# Designing a minibinder against a carboxymuconolactone decarboxylase-like protein

The target is a bacterial protein containing a carboxymuconolactone decarboxylase-like domain. Its site combines a helix end and adjoining loop with a second helical stretch farther along the chain.

Target sequence: MRCGPPTRQSEGLPAHSSGYSSPQKGAQQTMSIFKLVEEPAASPKVQETYEKIKARYGGVIPAVYKAFANDPEYLASLNDHIVRVMAPRRIDAKTKEVIAFVVAAMNGCDFCSHAHAAGLRRFGYDDEAIAEILGTTALWSEVTRFNIGARVSWPKDVE

The binder is a helical protein of 88 residues.

Starting design: NLLELIEKQLDAIYDAMEDGDKDALDDALFKLSNIVMDDKEMFEFYDDFQYDVLEMVKSGDTDLEKLQALIDELMEEIEEHMAEEAAQ

Backbone model:
Amino acid sequence: MRCGPPTRQSEGLPAHSSGYSSPQKGAQQTMSIFKLVEEPAASPKVQETYEKIKARYGGVIPAVYKAFANDPEYLASLNDHIVRVMAPRRIDAKTKEVIAFVVAAMNGCDFCSHAHAAGLRRFGYDDEAIAEILGTTALWSEVTRFNIGARVSWPKDVE
Amino acid sequence: NLLELIEKQLDAIYDAMEDGDKDALDDALFKLSNIVMDDKEMFEFYDDFQYDVLEMVKSGDTDLEKLQALIDELMEEIEEHMAEEAAQ
Repeated sequence: MRCGPPTRQSEGLPAHSSGYSSPQKGAQQTMSIFKLVEEPAASPKVQETYEKIKARYGGVIPAVYKAFANDPEYLASLNDHIVRVMAPRRIDAKTKEVIAFVVAAMNGCDFCSHAHAAGLRRFGYDDEAIAEILGTTALWSEVTRFNIGARVSWPKDVE
Repeated sequence: NLLELIEKQLDAIYDAMEDGDKDALDDALFKLSNIVMDDKEMFEFYDDFQYDVLEMVKSGDTDLEKLQALIDELMEEIEEHMAEEAAQ
């Protein structure tokens, strides 16, 4: 039993498109200022890293890695760093996902925002919870912007 | 191929739910989301499926026949969508 109407059961009409047409079928593509390095074009160094990425992501290479692959050494070092940083240690995976989502949203990264929102849903955050995260983020962005303009500083005098 | 990757993770989801292994469930859901993320309609099918599976976990619902029905429905939706795209 579901908690509300299933969205994919809107029969007879397309999904609600608020002034957007539904995308035309077969026309989905990730865009970048880089040519994305696809597996057949990958150098041996890139392919080595791609095998690690596929193992982590269920056999696929997320498009962001294909952009990084234009610098093979950067891709390899980044992949290792992601594994180390995202491993739960003192901070659990759920909290790290919230941090990643907040950073993506504040920086305006569309790809990262969608990816991390999906991760939040996997940890059980519903739309109300995700909205609460965004509201908290927006509040403290507002307050910090005000403090910058007002030149409010942390008390410090005799260091 | 894509269907083989999807089926592998759906099998892993079933096994994780049968075993009560939350870490394995988390891993398989993560991988499945990444497998379908670049296709908006498949991702929407996944999102509904993930919601239903996670509701089973929250409520302690261990009905594996219900879980299999959710898996079968997701596969049917994905296969129908892929067939529609191939016909374009």

At the outset, the binder's second helix lies against target residues Arg56 to Val60 and reaches Ala115 and Arg122. Its third helix meets target Ala118, Arg122 and Arg2.

Every structure and effect described here comes from computer prediction, and none is measured. Each step edits the binder and compares the variant with the reference, the best design so far.

## 1. F30Y

Is the F30Y variant predicted to bind the target better than the reference, worse, or the same?

Result: About the same. Binder Phe30, in the second helix, rests against target Tyr57 and Arg122. Tyrosine adds a hydroxyl to the ring and keeps only the Arg122 contact. As the binder shifts, its Asp26 loses a salt bridge to target Arg122, while its Asp38 gains a hydrogen bond to the backbone of target Ala63. These changes may offset each other, and the starting design remains the reference.

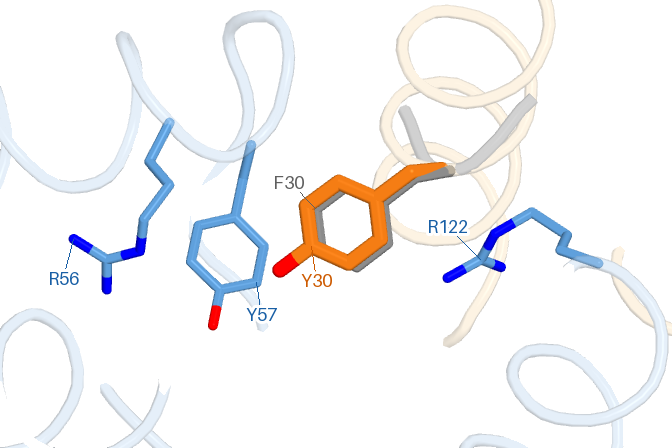
F30Y near target Arg56, Tyr57 and Arg122, with the old side chain in gray, the new one in orange and target residues in blue. Only one of the repeated predictions is pictured each time, with dashes for its possible hydrogen bonds; the discussion ignores those that don't recur across predictions.

## 2. D52N

Does D52N bring a predicted gain, a loss or no change?

Result: No real change. Binder Asp52, in the third helix, only grazes target Arg2, and the neutral asparagine has no steady contact. The charge seems to contribute little, and Asp52 stays.

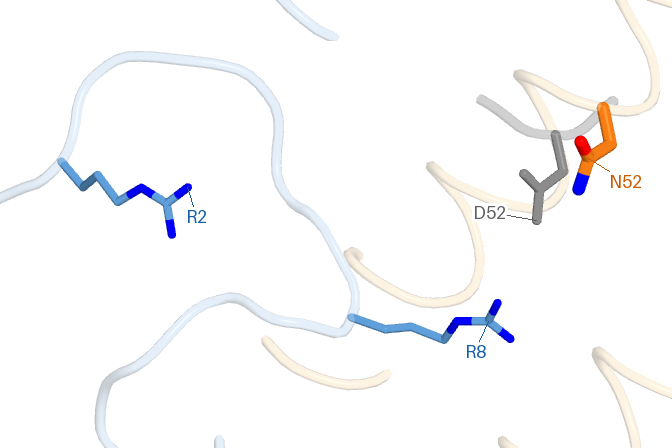
D52N with target Arg2 and Arg8.

## 3. E55D

How does E55D alter the modelled interaction between binder and target?

Result: It leaves the interaction essentially unaltered. Neither glutamate nor the shorter aspartate at this third-helix position stays in touch with the target. A shift in pose brings binder Asp38 to target Ala63 and binder Phe43 to target His114, without evident benefit. The edit is dropped.

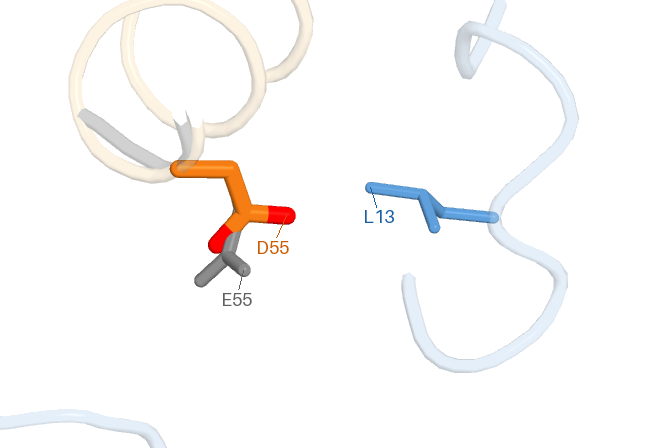
E55D near target Leu13, with the old binder laid onto the new pose.

## 4. D48T

Is the D48T variant predicted to be the better binder?

Result: No, it is predicted to be comparable. Binder Asp48, also in the third helix, has no lasting target contact. The small, uncharged threonine merely brushes target Pro6 and Arg8, probably too lightly to matter, and is not kept.

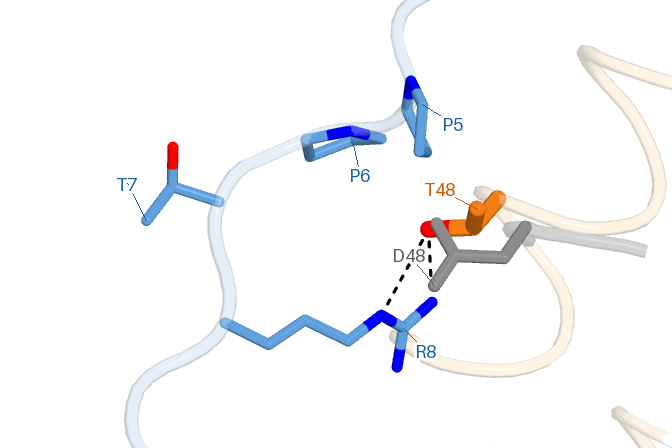
D48T with target Pro5, Pro6, Thr7 and Arg8.

## 5. N34Y

How is the binder expected to fare with N34Y, compared with the reference?

Result: It probably outperforms the reference. Binder Asn34, in the second helix, lies against target Tyr57. Tyrosine keeps that contact and extends to target Pro62 and Ala115, spanning both parts of the site. A broad ring plausibly covers these largely nonpolar surfaces better than a small amide can.

The pose also adjusts, so that binder Ser33 hydrogen-bonds to target Arg122 and binder Lys40 meets target Gln28. The N34Y variant becomes the reference.

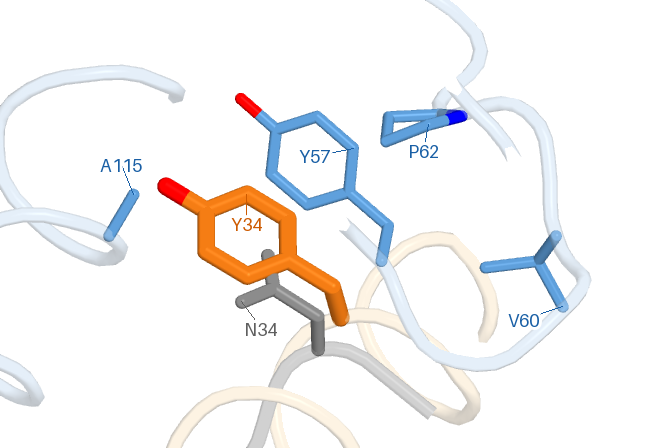
N34Y among target Tyr57, Val60, Pro62 and Ala115.

## 6. K31Q + E41Q

With K31Q + E41Q, is predicted binding better, worse or the same?

Result: Far worse. In the reference, binder Lys31 in the second helix lies along target Arg56, Tyr57 and Gly58, while binder Glu41 in the third only skims target Gln28. With both charges replaced by neutral amides, the binder can no longer be placed reliably on the target.

The closer involvement of Lys31 makes it the likelier cause, but neither edit is tested alone. Both are discarded.

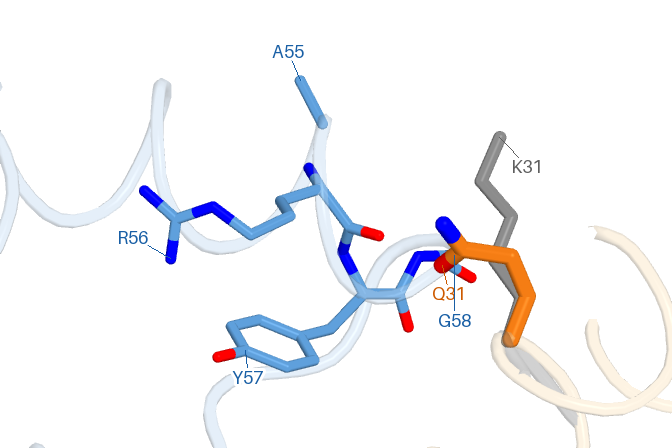
K31Q near target Ala55, Arg56, Tyr57 and Gly58, with the variant laid onto the earlier design's pose.

## 7. D48Y

Should we expect a gain, a loss or no change from D48Y?

Result: No appreciable change. Where binder Asp48 has no steady partner, tyrosine reaches target Arg2 and Pro5. Binder Asp47 and Tyr51 also settle against this end of the target chain, while binder Lys40 leaves target Gln28. The target's N-terminal stretch, rich in proline, glycine and serine, may be too flexible to reward extra contact. Asp48 is retained.

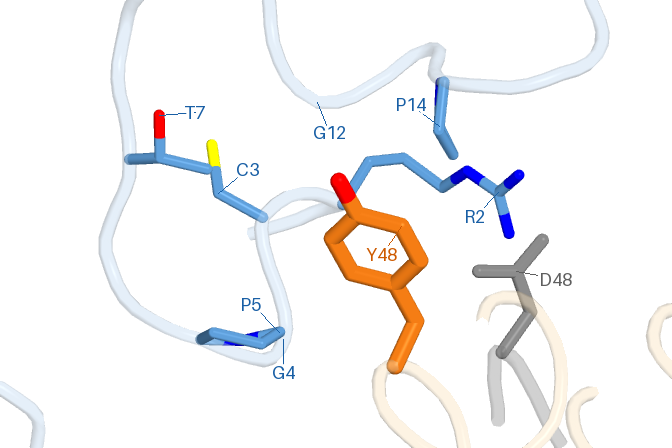
D48Y with the target's N-terminal residues, including Arg2, Gly4 and Pro5.

## 8. D38M

What does D38M do to the predicted interaction?

Result: It leaves it much as it is. Binder Asp38 sits in the loop between the second and third helices, lightly touching target Gln28, Thr30, Pro62, Ala63 and Phe111. Methionine could in principle suit the nonpolar members of that group, yet it finds no steady contact, and binder Lys40 loses target Gln28. The reference stands.

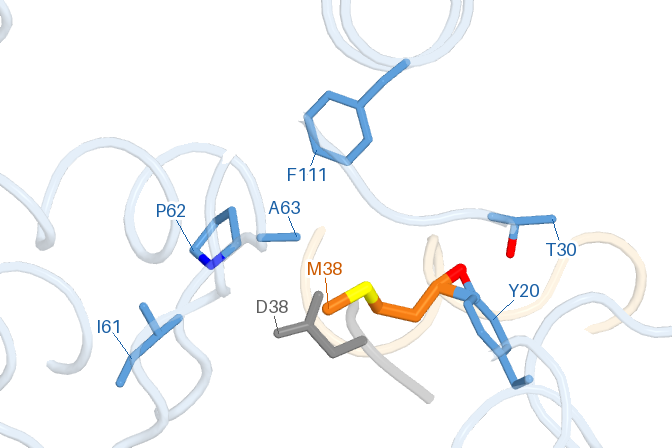
D38M near target Thr30, Pro62, Ala63 and Phe111.

## 9. S33Q

Does S33Q make this a better binder in the prediction?

Result: Yes, it is predicted to be far better. Binder Ser33, in the second helix, hydrogen-bonds to target Arg122. Glutamine preserves that bond and adds one to the backbone of target Ala115. Its longer reach and its amide, which can both donate and accept hydrogen bonds, probably let it tie these points together.

The binder also resettles: its Met37 and Phe43 meet target His114, and its Tyr46 hydrogen-bonds to target Arg122. Binder Phe30 loses contact with that arginine, and binder Lys40 with target Gln28. S33Q joins N34Y in the reference.

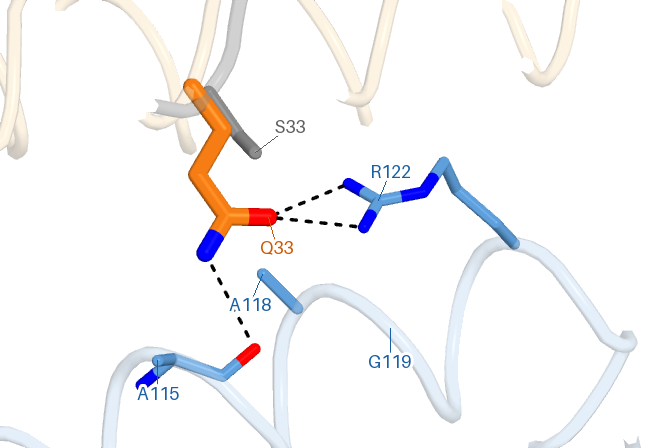
S33Q with target Ala115, Ala118, Gly119 and Arg122.

## 10. L54A

How is the L54A variant expected to compare with the reference?

Result: It probably underperforms the reference. Binder Leu54, in the third helix, rests on target Arg121 and Arg122, whereas alanine scarcely reaches Arg121. An arginine has a hydrocarbon stem beneath its charged tip, and leucine is well suited to cover it.

In the shifted pose, binder Tyr46 and Gln50 lose their hydrogen bonds to target Arg122, and Gln50 also loses its bond to the backbone of target Ala118. New contacts from binder Phe30, Gln33 and Asp47 apparently fail to compensate. Leu54 stays.

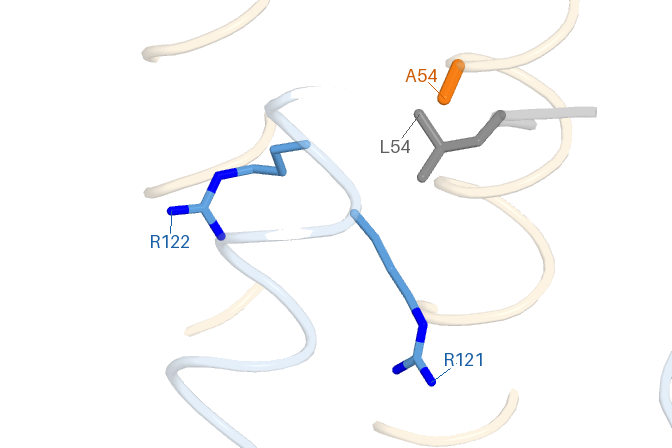
L54A beside target Arg121 and Arg122.

## 11. F30D

Is the F30D variant predicted to be better, worse or the same at binding the target?

Result: Far worse. Binder Phe30 lies against target Tyr57 in the reference. Aspartate gives this up for a salt bridge with target Arg122, which binder Lys22 and Asp26 now contact too.

Tyrosine also loses the Tyr57 contact in step 1, on an earlier design, without a penalty, so that loss alone is an incomplete explanation. More likely the position needs a bulky ring, and a small charged group is costly there even with a partner. Phe30 is kept.

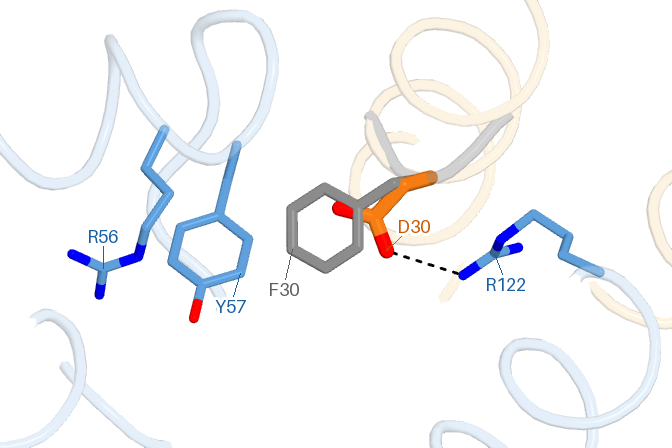
F30D with target Arg56, Tyr57 and Arg122.

## 12. Y51L

What is predicted for Y51L: gain, loss or no change?

Result: No clear change. Binder Tyr51, in the third helix, has no steady target contact in the current reference. Leucine leans on target Arg121, but this nonpolar contact seems to add little, and the edit is set aside.

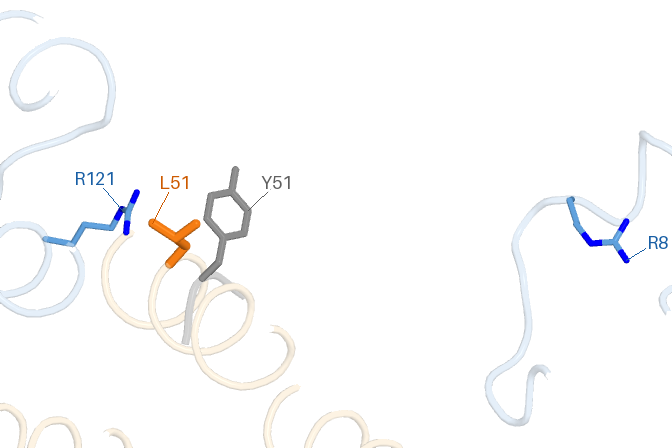
Y51L with target Arg8 and Arg121.

## 13. D48E

How does D48E affect the computed interaction with the target?

Result: It leaves the interaction about the same. Binder Asp48 now grazes target Pro6, and the longer glutamate holds no steady contact. With threonine and tyrosine also making little difference, this position looks tolerant. The reference is unchanged.

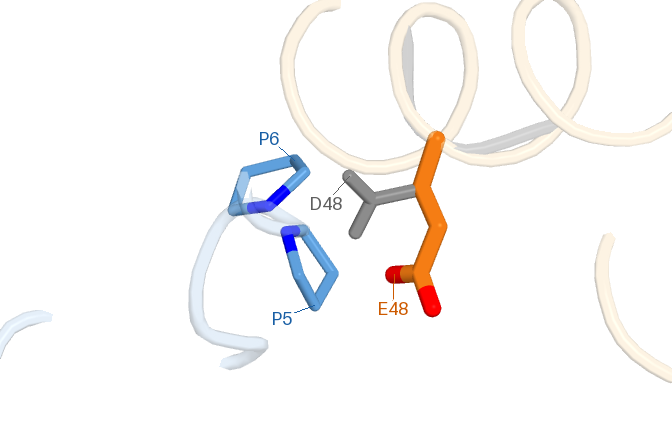
D48E near target Pro5 and Pro6, with the old binder laid onto the new pose.

## 14. L29D + Y51R

Is the L29D + Y51R variant predicted to be the better binder?

Result: Yes, it is predicted to be better. Binder Leu29, in the second helix, rests on target Arg122, and aspartate keeps the contact while adding a salt bridge. At binder position 51, arginine replaces the unengaged tyrosine and forms a salt bridge with target Asp127. It also lies against target Arg121, despite their like charges.

The pose moves, bringing binder Lys22, Asp26 and Phe30 to target Arg122 as binder Tyr46 and Gln50 lose their hydrogen bonds to it. Matching charges is a plausible source of the gain, though neither edit can be credited separately. Both enter the reference.

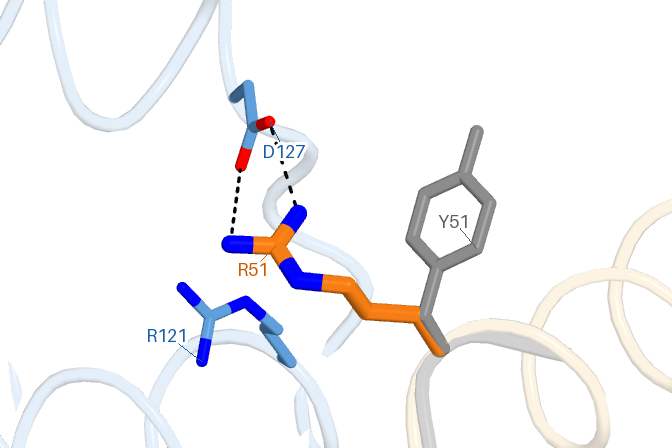
Y51R with target Arg121 and Asp127, with the old binder laid onto the new pose.

## 15. Y46F

How should we expect Y46F to perform against the reference?

Result: It probably matches the reference. Binder Tyr46, in the third helix, now only brushes target Ala118 and Arg122, and phenylalanine brushes just Ala118. The hydroxyl has already lost its hydrogen bond, which may be why removing it costs so little. Tyr46 remains.

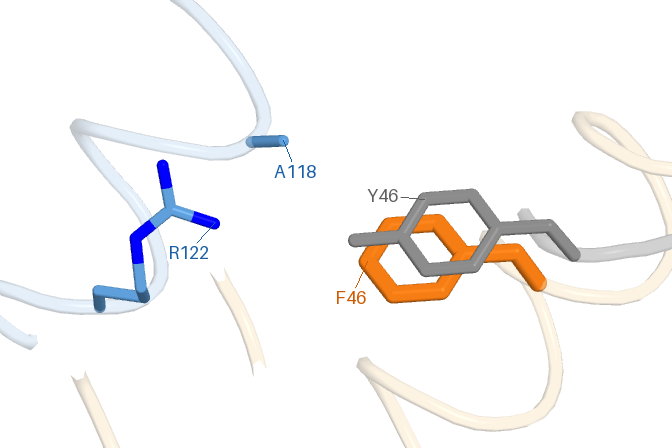
Y46F near target Ala118 and Arg122.

## 16. E7L

Does E7L leave predicted binding better, worse or the same?

Result: About the same. Binder Glu7, in the first helix, makes no steady contact with the target, and neither does leucine. The added nonpolar surface appears to have nothing to cover, and the edit is not adopted.

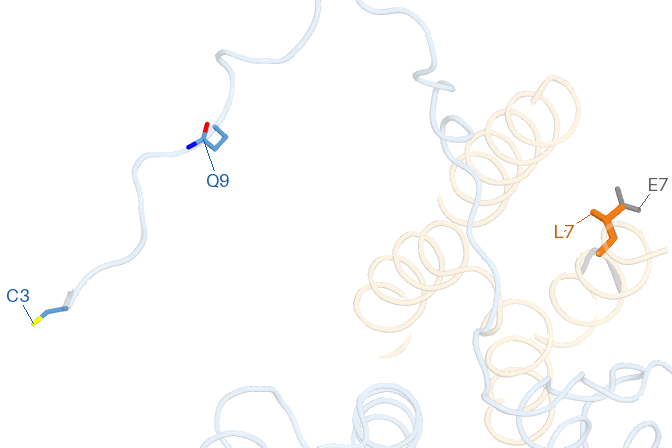
E7L with target Cys3 and Gln9.

## 17. E79S

Is a gain, a loss or no change expected from E79S?

Result: No meaningful change. Binder Glu79 lies in the fourth helix, away from the target, and the smaller, neutral serine is equally out of contact. The pose shifts somewhat, but the reference holds.

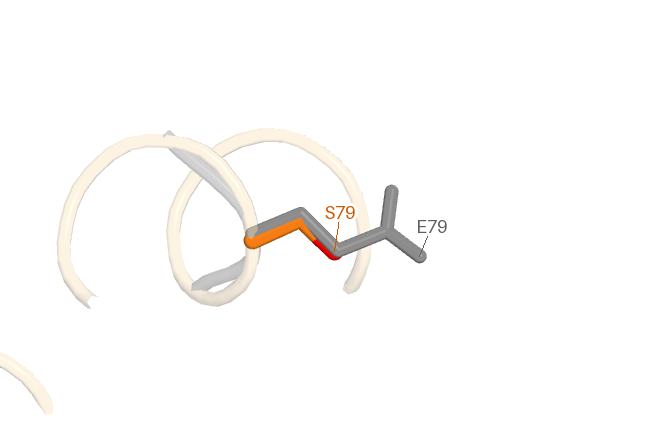
E79S, with the old binder laid onto the new pose and no target residue close enough to draw.

## 18. E7K

How does E7K alter the predicted interaction?

Result: It leaves the interaction practically unaltered. Lysine reverses the charge at binder position 7 but, like glutamate and leucine, finds no lasting partner on the target. Glu7 stays.

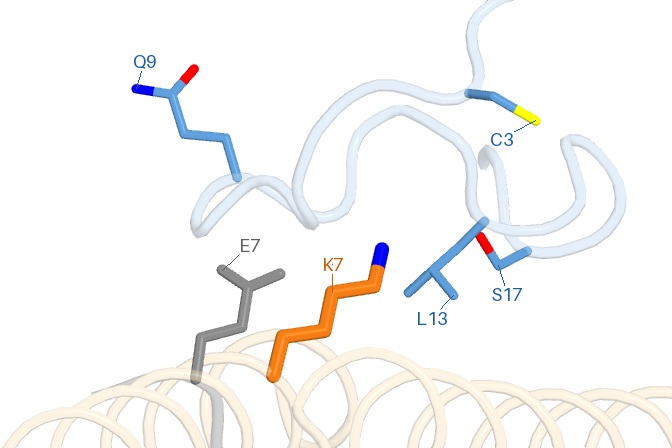
E7K with target Cys3, Gln9, Leu13 and Ser17.

## The final design

The best design overall is the reference established in step 14, carrying L29D + S33Q + N34Y + Y51R. It is predicted to bind far better than the starting design, and its interface is modelled with confidence.

Final design: NLLELIEKQLDAIYDAMEDGDKDALDDADFKLQYIVMDDKEMFEFYDDFQRDVLEMVKSGDTDLEKLQALIDELMEEIEEHMAEEAAQ

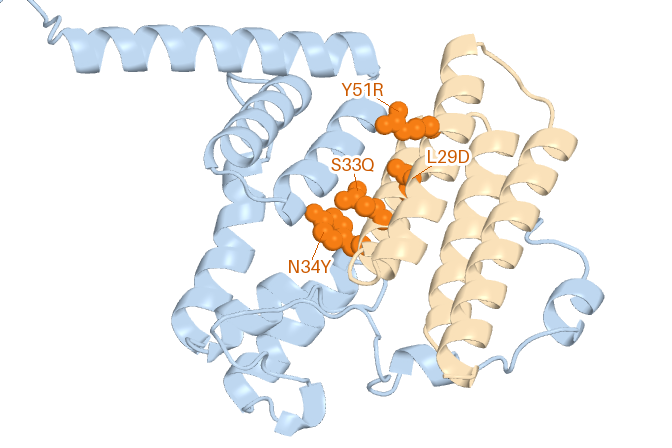
The whole final complex, with the target in pale blue, the binder in pale orange and the side chains that differ from the start as orange spheres.

## What this target wants from a binder

The predictions favor a second helix that spans both parts of the site. At binder position 34 they favor a large aromatic side chain over target Tyr57, Pro62 and Phe111. At position 33 they favor glutamine, long enough to link the backbone of target Ala115 with Arg122. Position 30 does best with an aromatic ring. Binder Ile35 and Met37 add nonpolar contact with target Val60 and Phe111 respectively, though neither is tested by an edit.

Around target Arg121, Arg122 and Asp127, the predictions favor nonpolar cover together with matched charges. Binder Leu54 supplies the cover, while Asp29 and Arg51, supported only as a pair, supply the charges. Binder Asp47 and Lys58 form further, untested salt bridges with target Arg121 and Asp126.

The predictions argue against shrinking binder Leu54, replacing Lys31 and Glu41 together with glutamine, or trading the ring at position 30 for aspartate, even to gain a salt bridge. They show little reward for reaching toward the target's N-terminal stretch, or for the edits tried at binder positions 7, 38, 46, 48, 52, 55 and 79.